Interviewer: The chemical problem here is a mostly helical surface of mixed character. Lysines stand beside small greasy patches, with an exposed aromatic ring, a couple of acids and some open backbone close by. A binder has to cover the greasy parts without stranding charge. The target is an ArnR1-like winged helix-turn-helix domain-containing protein from a Thermoprotei archaeon, and the binder is a nanobody. Both are numbered sequentially along the chains shown, not by an antibody scheme.

Target sequence: MKKRSAYDIYADVLKVVKALGYASITKISYGAELPVDRAKKAVNVLLRAGLLEKRVKGGRVFYTVTGRGLEYLEIYFKLKEYLKNVEKSTSNQY

Starting nanobody, the first parent sequence: DVQLQESGGGLVQAGGSLRLSCAASGSFDDFFNAGWWRQAPGKEREFVARILLRRITQLADSVKGRFTISIDSAENTLALQMNRLKPEDTAVYYCFAENIKTYWGQGTQVTVSS

Co-folded model of the target and the binder:
Amino acid sequence: MKKRSAYDIYADVLKVVKALGYASITKISYGAELPVDRAKKAVNVLLRAGLLEKRVKGGRVFYTVTGRGLEYLEIYFKLKEYLKNVEKSTSNQY
Amino acid sequence: DVQLQESGGGLVQAGGSLRLSCAASGSFDDFFNAGWWRQAPGKEREFVARILLRRITQLADSVKGRFTISIDSAENTLALQMNRLKPEDTAVYYCFAENIKTYWGQGTQVTVSS
């Protein structure tokens, strides 16, 4: 399991939900490479921050990305762009 | 800007197979969502298949059991294996890849004759 910051984990959760449109905790757990308990904690943070929205359909719980969640992903990608060359420069130190 | 280029299209008999490939000017590791859509003449573009975060595979109901999607990291290509082709699979097939925005290829024609 790859070590990720909390911000990386939130981005991965949002990516899964955005691409699927609607996602259950099981799909989030698998797609974001998180144990179910960790996926639930991340989803709770994102719900409280207004980045995800909970939906119930046919007695099943799933989640959708809000407009604020999409803004998070845009900012996240921009931040990762700034650091992109630093990661590659460690491999090119010779 | 990312450039995507499809290849492998062509004319095939019903029941036959084709393998489409999509090459990216960047690494497919940079995209969290990649896949294929198609558009038949006079119809809206429709979803075919995608891979999400290199873990979740989705296929349209109309192609399940016949099509397989994969990413070859060594060759840096996205592939769509199409088996048991039917005339209704005739369309222009477009590769897509998504990060901050969605990039599209120019499309490759697949024609399935009866």
């Amino acid at each position: 399991m790859k070590k990720r910051s909390a911000y990386d984990i939130y981005a991965d959760v949002l990516k899964v939900v955005k691409a699927l449109g609607y996602a259950s905790i099981t799909k989030i757990s698998y797609g974001a490479e998180l144990p179910v308990d960790r996926a639930k904690k991340a989803v709770n943070v994102l719900l409280r921050a207004g980045l995800l929205e909970k939906r119930v359909k046919g007695g099943r719980v799933f989640y959708t990305v809000t407009g604020r969640g999409l803004e998070y992903l845009e900012i996240y990608f921009k931040l990762k762009e700034y650091l992109k060359n630093v990661e590659k420069s460690t491999s090119n130190q010779y | 800007d990312v450039q995507l280029q499809e290849s492998g299209g062509g004319l095939v008999q019903a029941g036959g197979s084709l393998r489409l490939s999509c090459a990216a000017s960047g690494s497919f590791d940079d995209f969290f969502n990649a896949g294929w859509w198609r558009q038949a003449p006079g119809k809206e573009r429709e979803f075919v298949a995608r891979i999400l975060l290199r873990r979740i595979t989705q296929l349209a109901d109309s192609v399940k059991g016949r099509f397989t999607i994969s990413i070859d990291s060594a060759e840096n290509t996205l592939a769509l294996q199409m088996n048991r082709l039917k005339p209704e699979d005739t369309a222009v097939y477009y590769c897509f890849a998504e990060n901050i925005k969605t990039y599209w290829g120019q499309g490759t024609q697949v024609t399935v004759s009866s």

Designer: One caution first. No laboratory affinity measurements support any of the binding calls here; like the structures, they are computed predictions. On the target, the site includes Asp12, Lys15, Val16, Lys18, Ala19, Leu20, Tyr30, Gly31, Glu33 and Phe77. The nanobody reaches them with all three of its binding loops, CDR1, CDR2 and CDR3.

Interviewer: The first candidate carries two mutations, F32Y in CDR1 and I100A in CDR3. What do the old residues do?

Designer: The binder's Phe32 lies against the target's Lys15 and Phe77, and its Ile100 also rests on Phe77. With both mutations, predicted affinity rises, so this candidate becomes the parent sequence. Tyr32 keeps both of Phe32's contacts and adds a hydrogen bond to the target's Lys18. Ala100 still touches Phe77, while the binder's Leu53 loses its contact with Val16. The added polar contact may help, but the pair can't say which mutation matters.

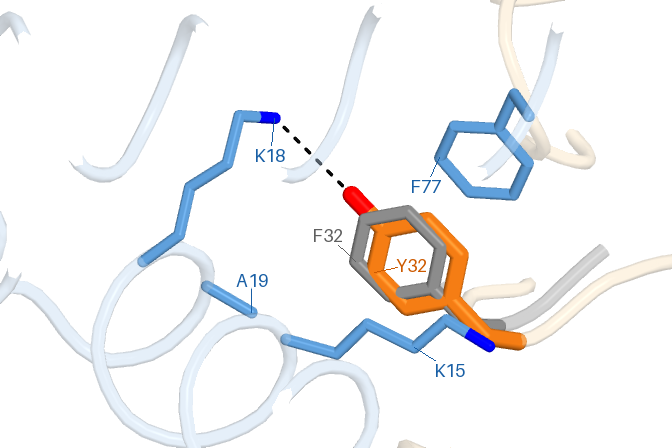
Close-up of F32Y with the target's Lys15, Lys18, Ala19 and Phe77; the old side chain is gray, the new one orange and the target's residues blue. Throughout, dashed lines are the polar contacts of just the one model drawn; the text goes by what most predictions agree on, which may be fewer bonds.

Interviewer: Now two changes in CDR3: E98Q and A100M. One removes a charge, the other adds bulk.

Designer: In the parent sequence, Glu98 forms a salt bridge with the target's Lys18, and Ala100 sits on Phe77. Together the mutations are predicted to diminish binding, so the parent sequence stays. Gln98 is left with only a marginal contact to Lys18, whereas Met100 still covers Phe77. The lost charge pairing is the visible difference, but either mutation could be responsible.

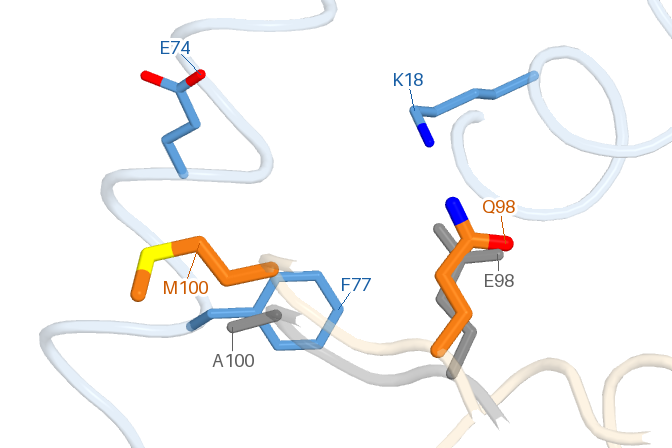
Close-up of A100M and E98Q with the target's Lys18, Glu74 and Phe77.

Interviewer: The next candidate moves to CDR2, with L52I and R55L. Arg55 looks busy.

Designer: It is. Its side chain hydrogen-bonds to the backbone of the target's Tyr30 and forms a salt bridge with Glu33, and its own backbone makes another hydrogen bond to Tyr30. Leu52 covers Ala19 and Leu20. Even so, predicted affinity holds about level, and the parent sequence is kept. Ile52 touches the same two residues as Leu52. Leu55 keeps the backbone hydrogen bond and the contacts with Tyr30 and Glu33, but loses the salt bridge and the side chain's hydrogen bond. The contacts don't show what offsets that loss.

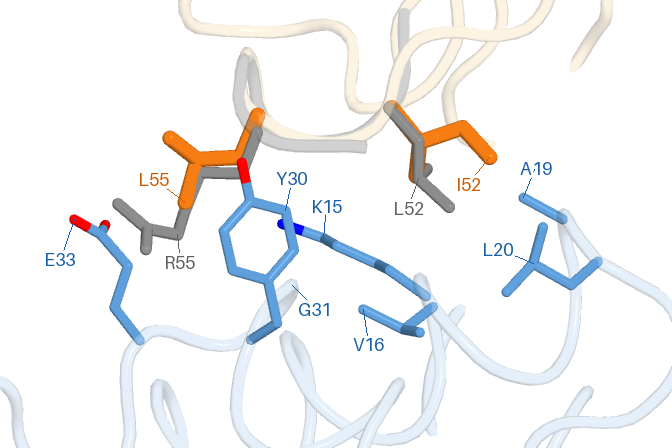
Close-up of R55L and L52I with the target's Lys15, Val16, Ala19, Leu20, Tyr30, Gly31 and Glu33.

Interviewer: Then a single mutation, L53M, also in CDR2. Both side chains are greasy, so what is at stake?

Designer: Reach, mostly. Leu53 touches the target's Asp12 and Lys15. Changing it to methionine gives a large rise in predicted affinity, and the candidate becomes the new parent sequence. Met53 keeps both contacts and extends to Val16 and Gly31. A longer, flexible, apolar side chain probably covers more of this uneven surface.

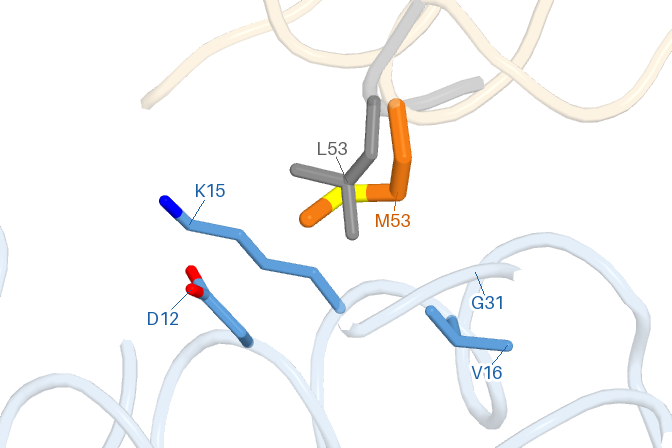
Close-up of L53M with the target's Asp12, Lys15, Val16 and Gly31.

Interviewer: L52I returns, this time with N99G in CDR3. What do those positions contribute beforehand?

Designer: Leu52 covers the target's Ala19 and Leu20, while Asn99 only grazes Phe77. The pair is predicted to boost binding, and it is carried forward as the parent sequence. Ile52 makes the same contacts as before, and Gly99 is as marginal as Asn99 was. The differences lie nearby: the binder's Tyr32 and Asn33 now touch Ala19, while Arg50 loses its packing there. Those shifts may matter, but the contacts don't explain the gain fully or divide it between the mutations.

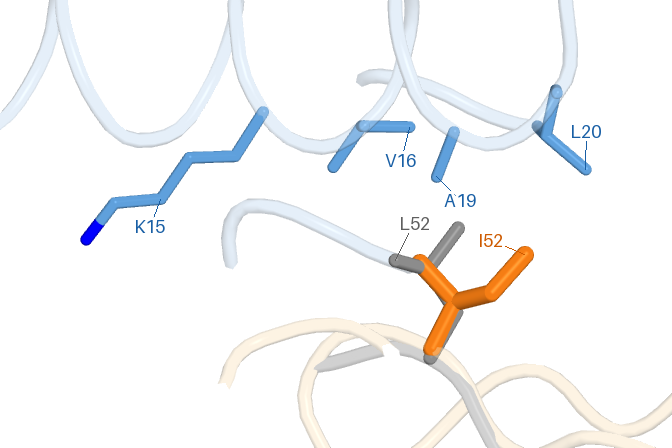
Close-up of L52I with the target's Lys15, Val16, Ala19 and Leu20.

Interviewer: Here E98Q comes alone, so the charge at that CDR3 position is tested by itself.

Designer: Glu98 again has its salt bridge with the target's Lys18. Predicted affinity is essentially unchanged by the swap, and the parent sequence stays. Gln98 makes only slight contact with Lys18. In this background the charge pairing seems to add little, perhaps because glutamine is similar in size and still polar. That makes the charge loss a weaker explanation for the earlier E98Q and A100M result, though the backgrounds differ.

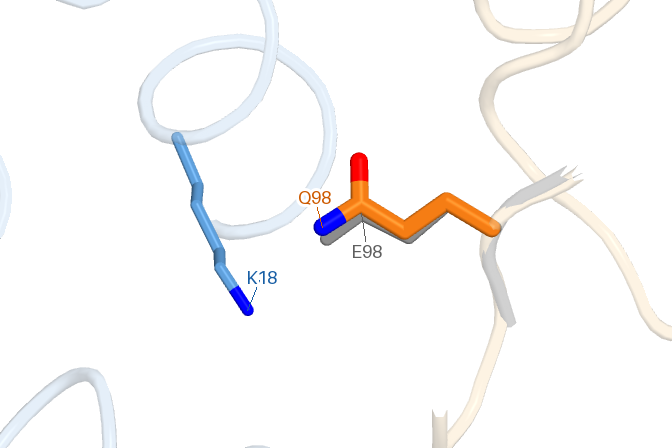
Close-up of E98Q with the target's Lys18.

Interviewer: Next, M53S and Q58H, both in CDR2.

Designer: Met53 touches the target's Asp12, Lys15 and Gly31, and Gln58 makes a faint contact with Leu20. Here predicted affinity falls sharply, and the parent sequence remains. Ser53 keeps only Gly31, while His58 is as faint on Leu20 as Gln58 was. The binder's Arg55 also loses its backbone hydrogen bond to Tyr30 and its contact with Gly31. Serine is probably too short and polar to replace methionine, although Q58H may contribute.

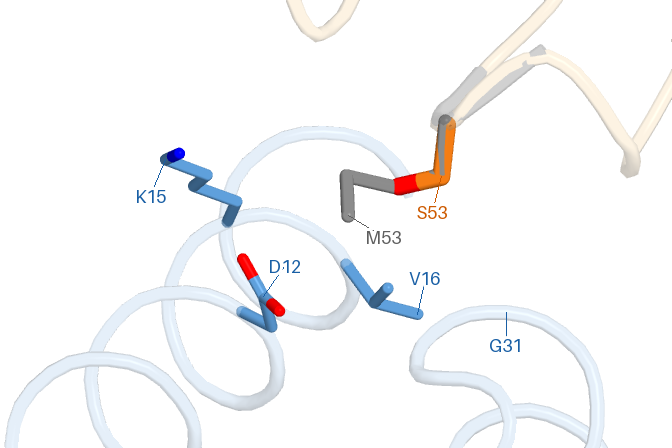
Close-up of M53S with the target's Asp12, Lys15, Val16 and Gly31.

Interviewer: Given the lysines, an acid in CDR1 sounds tempting. This candidate has Y32E, plus R55Y in CDR2.

Designer: Tyr32 touches the target's Lys15, Ala19 and Phe77 and hydrogen-bonds to Lys18. Arg55 has its hydrogen bonds to Tyr30, its salt bridge with Glu33 and a contact with Gly31. The combination is predicted to diminish binding severely, so it is set aside. Glu32 does form a salt bridge with Lys18, but it gives up Ala19 and Phe77, and the binder's Glu98 loses its own bridge to Lys18. Tyr55 keeps Tyr30 and gains a hydrogen bond to Glu33, but loses Arg55's other polar links. A likely factor is that a charged side chain can't replace an aromatic one against Phe77, but the two mutations aren't separated.

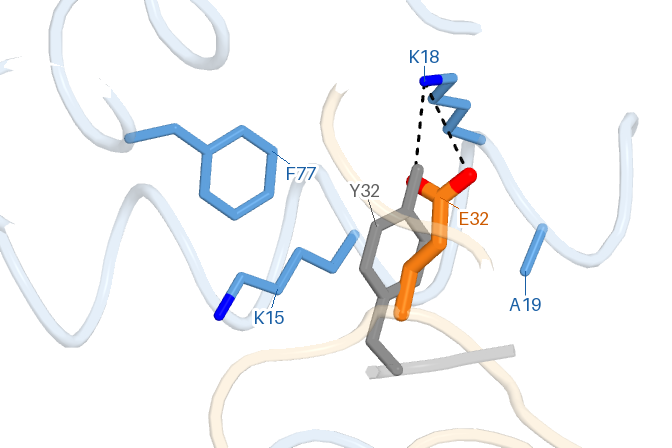
Close-up of Y32E with the target's Lys15, Lys18, Ala19 and Phe77.

Interviewer: What about a neutral polar residue there? Y32N is paired with A100I in CDR3.

Designer: The old Tyr32 has the contacts just described, and Ala100 rests on the target's Phe77. Predicted affinity drops by a large margin, leaving the parent sequence in place. Asn32 touches only Lys15, while Ile100 stays on Phe77. Elsewhere, the binder's Met53 loses Gly31 and Arg55 loses its backbone hydrogen bond to Tyr30. Asparagine is probably too small and polar to fill tyrosine's place, though this pair alone can't prove it.

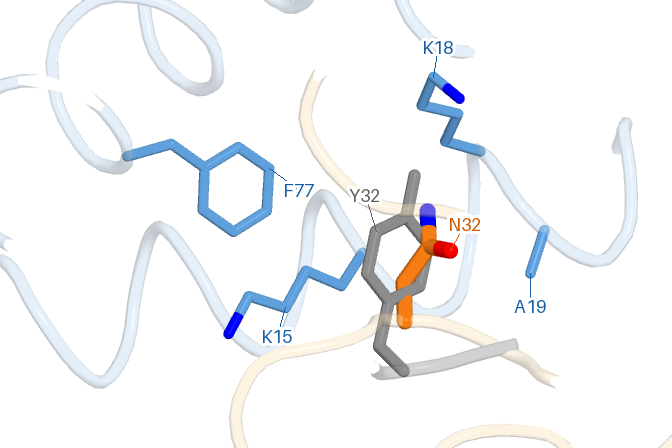
Close-up of Y32N with the target's Lys15, Lys18, Ala19 and Phe77.

Interviewer: Now N33A in CDR1 with I52L in CDR2. The second restores an earlier residue.

Designer: Asn33 touches the target's Ala19, and Ile52 covers Ala19 and Leu20. Together these mutations bring a large predicted loss of affinity, and the parent sequence stands. Ala33 no longer reaches the target, and the binder's Tyr32 loses Ala19 as well. Leu52 keeps both of isoleucine's contacts. The smaller side chain at 33 is a plausible cause, but I52L can't be ruled out.

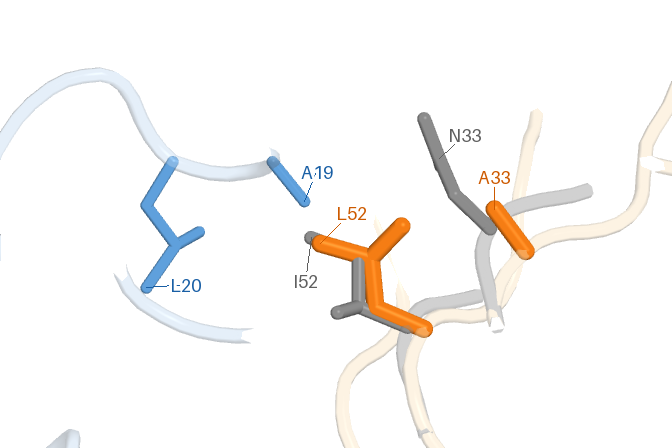
Close-up of I52L and N33A with the target's Ala19 and Leu20.

Interviewer: Back to CDR3 for one small change, G99S.

Designer: Gly99 is only marginally in contact with the target's Phe77. Predicted affinity barely moves, so the parent sequence is retained. Ser99 has the same marginal contact. It adds little bulk and no charge, which fits a neutral result.

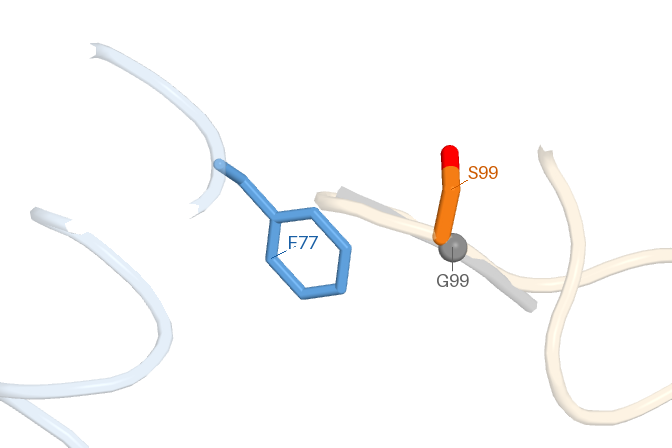
Close-up of G99S with the target's Phe77.

Interviewer: Y32F and A100I come together next. That puts back both residues from the starting design.

Designer: So it tests the first pair in reverse, in a changed background. Tyr32 touches the target's Lys15, Ala19 and Phe77 and hydrogen-bonds to Lys18; Ala100 sits on Phe77. The outcome is roughly neutral, and the parent sequence doesn't change. Phe32 loses the hydrogen bond but keeps the other three contacts, and Ile100 still covers Phe77. The retained aromatic ring probably matters more than the hydroxyl here. The result also makes A100I a less likely main cause of the loss seen with Y32N.

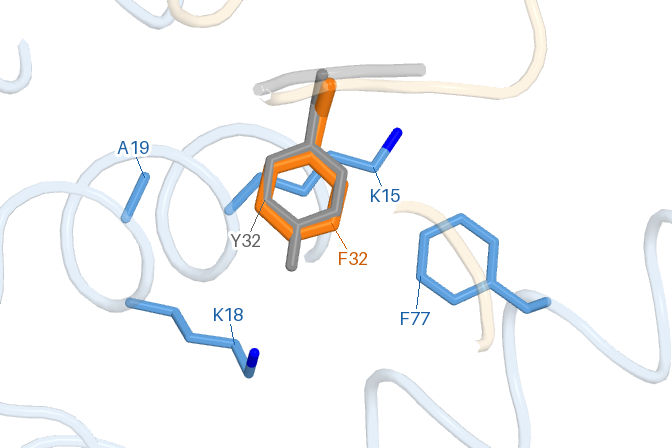
Close-up of Y32F with the target's Lys15, Lys18, Ala19 and Phe77.

Interviewer: The acid comes back: Y32E, now with G99K in CDR3.

Designer: The starting contacts are the same: Tyr32 on the target's Lys15, Ala19, Phe77 and Lys18, and Gly99 slightly on Phe77. The pair is predicted to diminish binding strongly and isn't adopted. Glu32 again bridges to Lys18 and touches Lys15, but loses Ala19 and Phe77. Lys99 comes near the target's Lys84, a like charge. The binder's Asn33, Met53 and Arg55 each lose a contact too. Lost aromatic cover and charge repulsion are both plausible causes, and they can't be separated here.

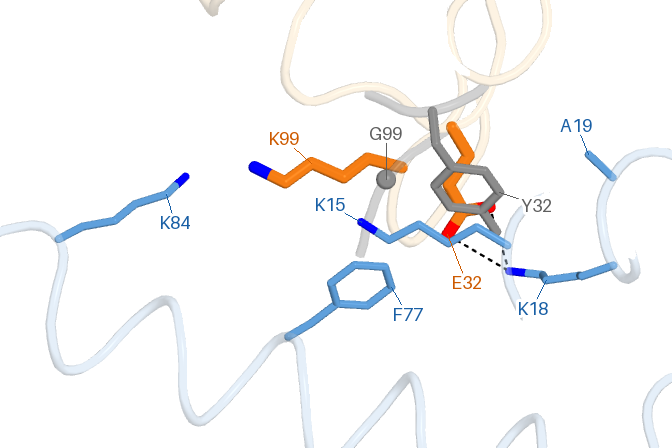
Close-up of Y32E and G99K with the target's Lys15, Lys18, Ala19, Phe77 and Lys84.

Interviewer: Methionine is greasy and flexible. Does Y32M, on its own, suit CDR1?

Designer: It has to replace Tyr32's contacts with the target's Lys15, Ala19 and Phe77, plus the hydrogen bond to Lys18. Predicted affinity falls, and the parent sequence is kept. Met32 touches Lys15, Lys18 and Phe77 but loses Ala19 and the hydrogen bond, and the binder's Met53 loses Gly31. Greasiness without an aromatic ring seems not to be enough.

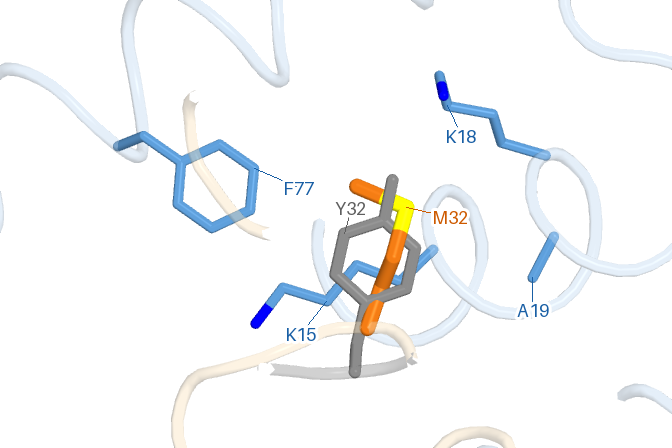
Close-up of Y32M with the target's Lys15, Lys18, Ala19 and Phe77.

Interviewer: At position 53 in CDR2, M53K offers a long side chain with a charge, and the target's Asp12 is close.

Designer: Met53 already touches Asp12, along with the target's Lys15 and Gly31. The lysine is predicted to diminish binding, so the parent sequence holds. Yet Lys53 keeps all three contacts, adds Val16 and forms a salt bridge with Asp12. The contact list alone would suggest a gain. One possible cost is placing a positive charge beside the target's Lys15.

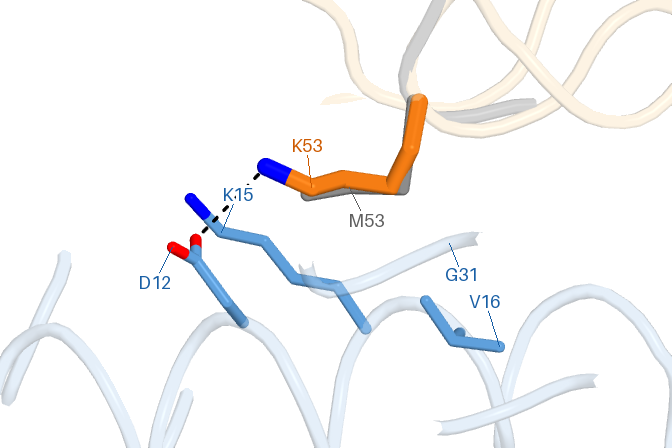
Close-up of M53K with the target's Asp12, Lys15, Val16 and Gly31.

Interviewer: And M53I, which stays greasy but changes shape?

Designer: The same three contacts are at stake: the target's Asp12, Lys15 and Gly31. Again predicted affinity falls, and the mutation isn't carried forward. Ile53 touches Asp12, Val16 and Gly31 but loses Lys15. Its shorter, branched side chain probably fits this patch less well than methionine.

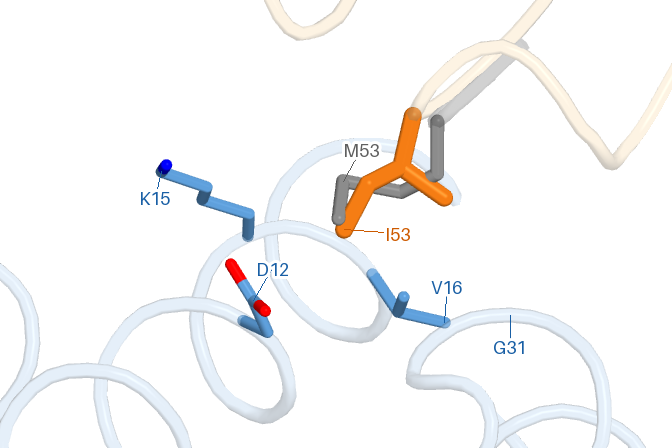
Close-up of M53I with the target's Asp12, Lys15, Val16 and Gly31.

Interviewer: CDR3 again, with E98P as the only mutation.

Designer: Glu98 holds its salt bridge with the target's Lys18. Proline brings a large fall in predicted affinity, and the parent sequence stays. Pro98 has no lasting contact with the target, the binder's Ala100 comes off Phe77, and Arg55 loses its backbone hydrogen bond to Tyr30. Since glutamine is tolerated here, losing the charge is unlikely to be the whole story. Proline's rigidity may disturb the loop.

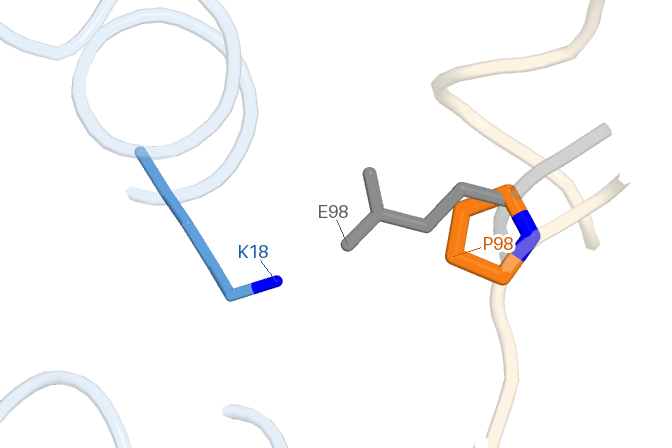
Close-up of E98P with the target's Lys18.

Interviewer: Next, I56V in CDR2 with A100I in CDR3. The first trims a side chain slightly, and the second enlarges one.

Designer: Ile56 touches the target's Leu20, Tyr30 and Gly31, and Ala100 rests on Phe77. The pair is predicted to diminish binding, so the parent sequence is unchanged. Val56 keeps only Tyr30, Ile100 stays on Phe77, and the binder's Arg55 loses its backbone hydrogen bond to Tyr30. Valine's smaller size could explain the lost cover, though A100I may share the blame.

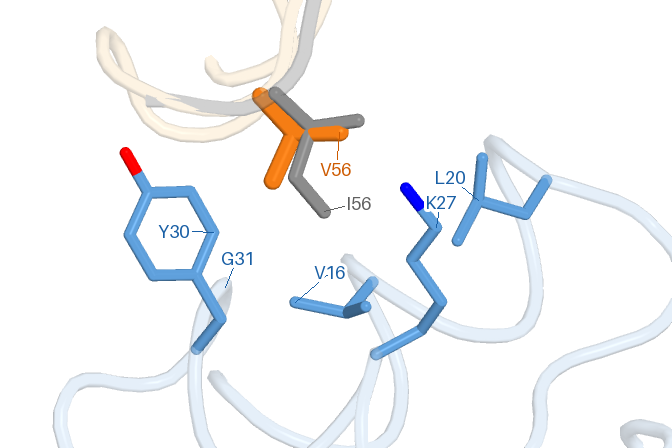
Close-up of I56V with the target's Val16, Leu20, Lys27, Tyr30 and Gly31.

Interviewer: Where does that leave the parent sequence?

Designer: It is the candidate that gained L52I and N99G, on top of F32Y, I100A and L53M. It is the best overall, with predicted affinity far above the starting design's, and its modelled interface is a confident one.

Final nanobody sequence: DVQLQESGGGLVQAGGSLRLSCAASGSFDDFYNAGWWRQAPGKEREFVARIIMRRITQLADSVKGRFTISIDSAENTLALQMNRLKPEDTAVYYCFAEGAKTYWGQGTQVTVSS

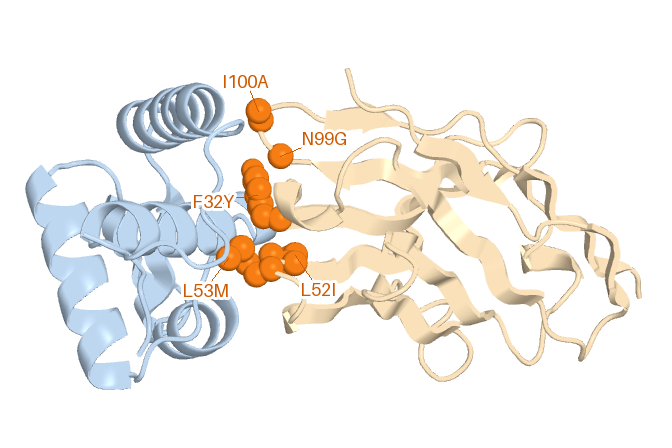
The whole final complex, with the target pale blue, the binder pale orange and the side chains that differ from the start shown as orange spheres.

Interviewer: So what does this target want from a binder?

Designer: The predictions favor an aromatic residue at binder position 32, over the target's Lys15, Ala19 and Phe77. Tyrosine and phenylalanine both serve; methionine does worse, and glutamate and asparagine appear only in pairs that lose heavily. At 53 they favor methionine, long, flexible and uncharged, over leucine, isoleucine and lysine. Serine there belongs to another heavily losing pair.

Around these, Asn33 and Ile56 look worth keeping, though their replacements were only tried in pairs. Position 52 wants a greasy side chain on the target's Ala19 and Leu20, and isoleucine and leucine make the same contacts there. Arg55 is richly connected to Tyr30 and Glu33, yet leucine is tolerated alongside L52I, so its salt bridge isn't shown to be essential. Arg50 hydrogen-bonds to the backbone of Ala19 but is never varied, so its importance is open.

In CDR3, position 98 accepts glutamate or glutamine but not proline. Position 99 suits something small, such as glycine or serine, and lysine near the target's Lys84 looks risky. At 100, alanine covers Phe77 well enough, and no larger residue tried there brings a gain.

The broader lesson is that a new salt bridge doesn't guarantee a better prediction. Glutamate at 32 and lysine at 53 each form one, and every candidate carrying them is predicted to bind less well. On this surface, the predictions favor fitting the greasy patches first and adding charge sparingly.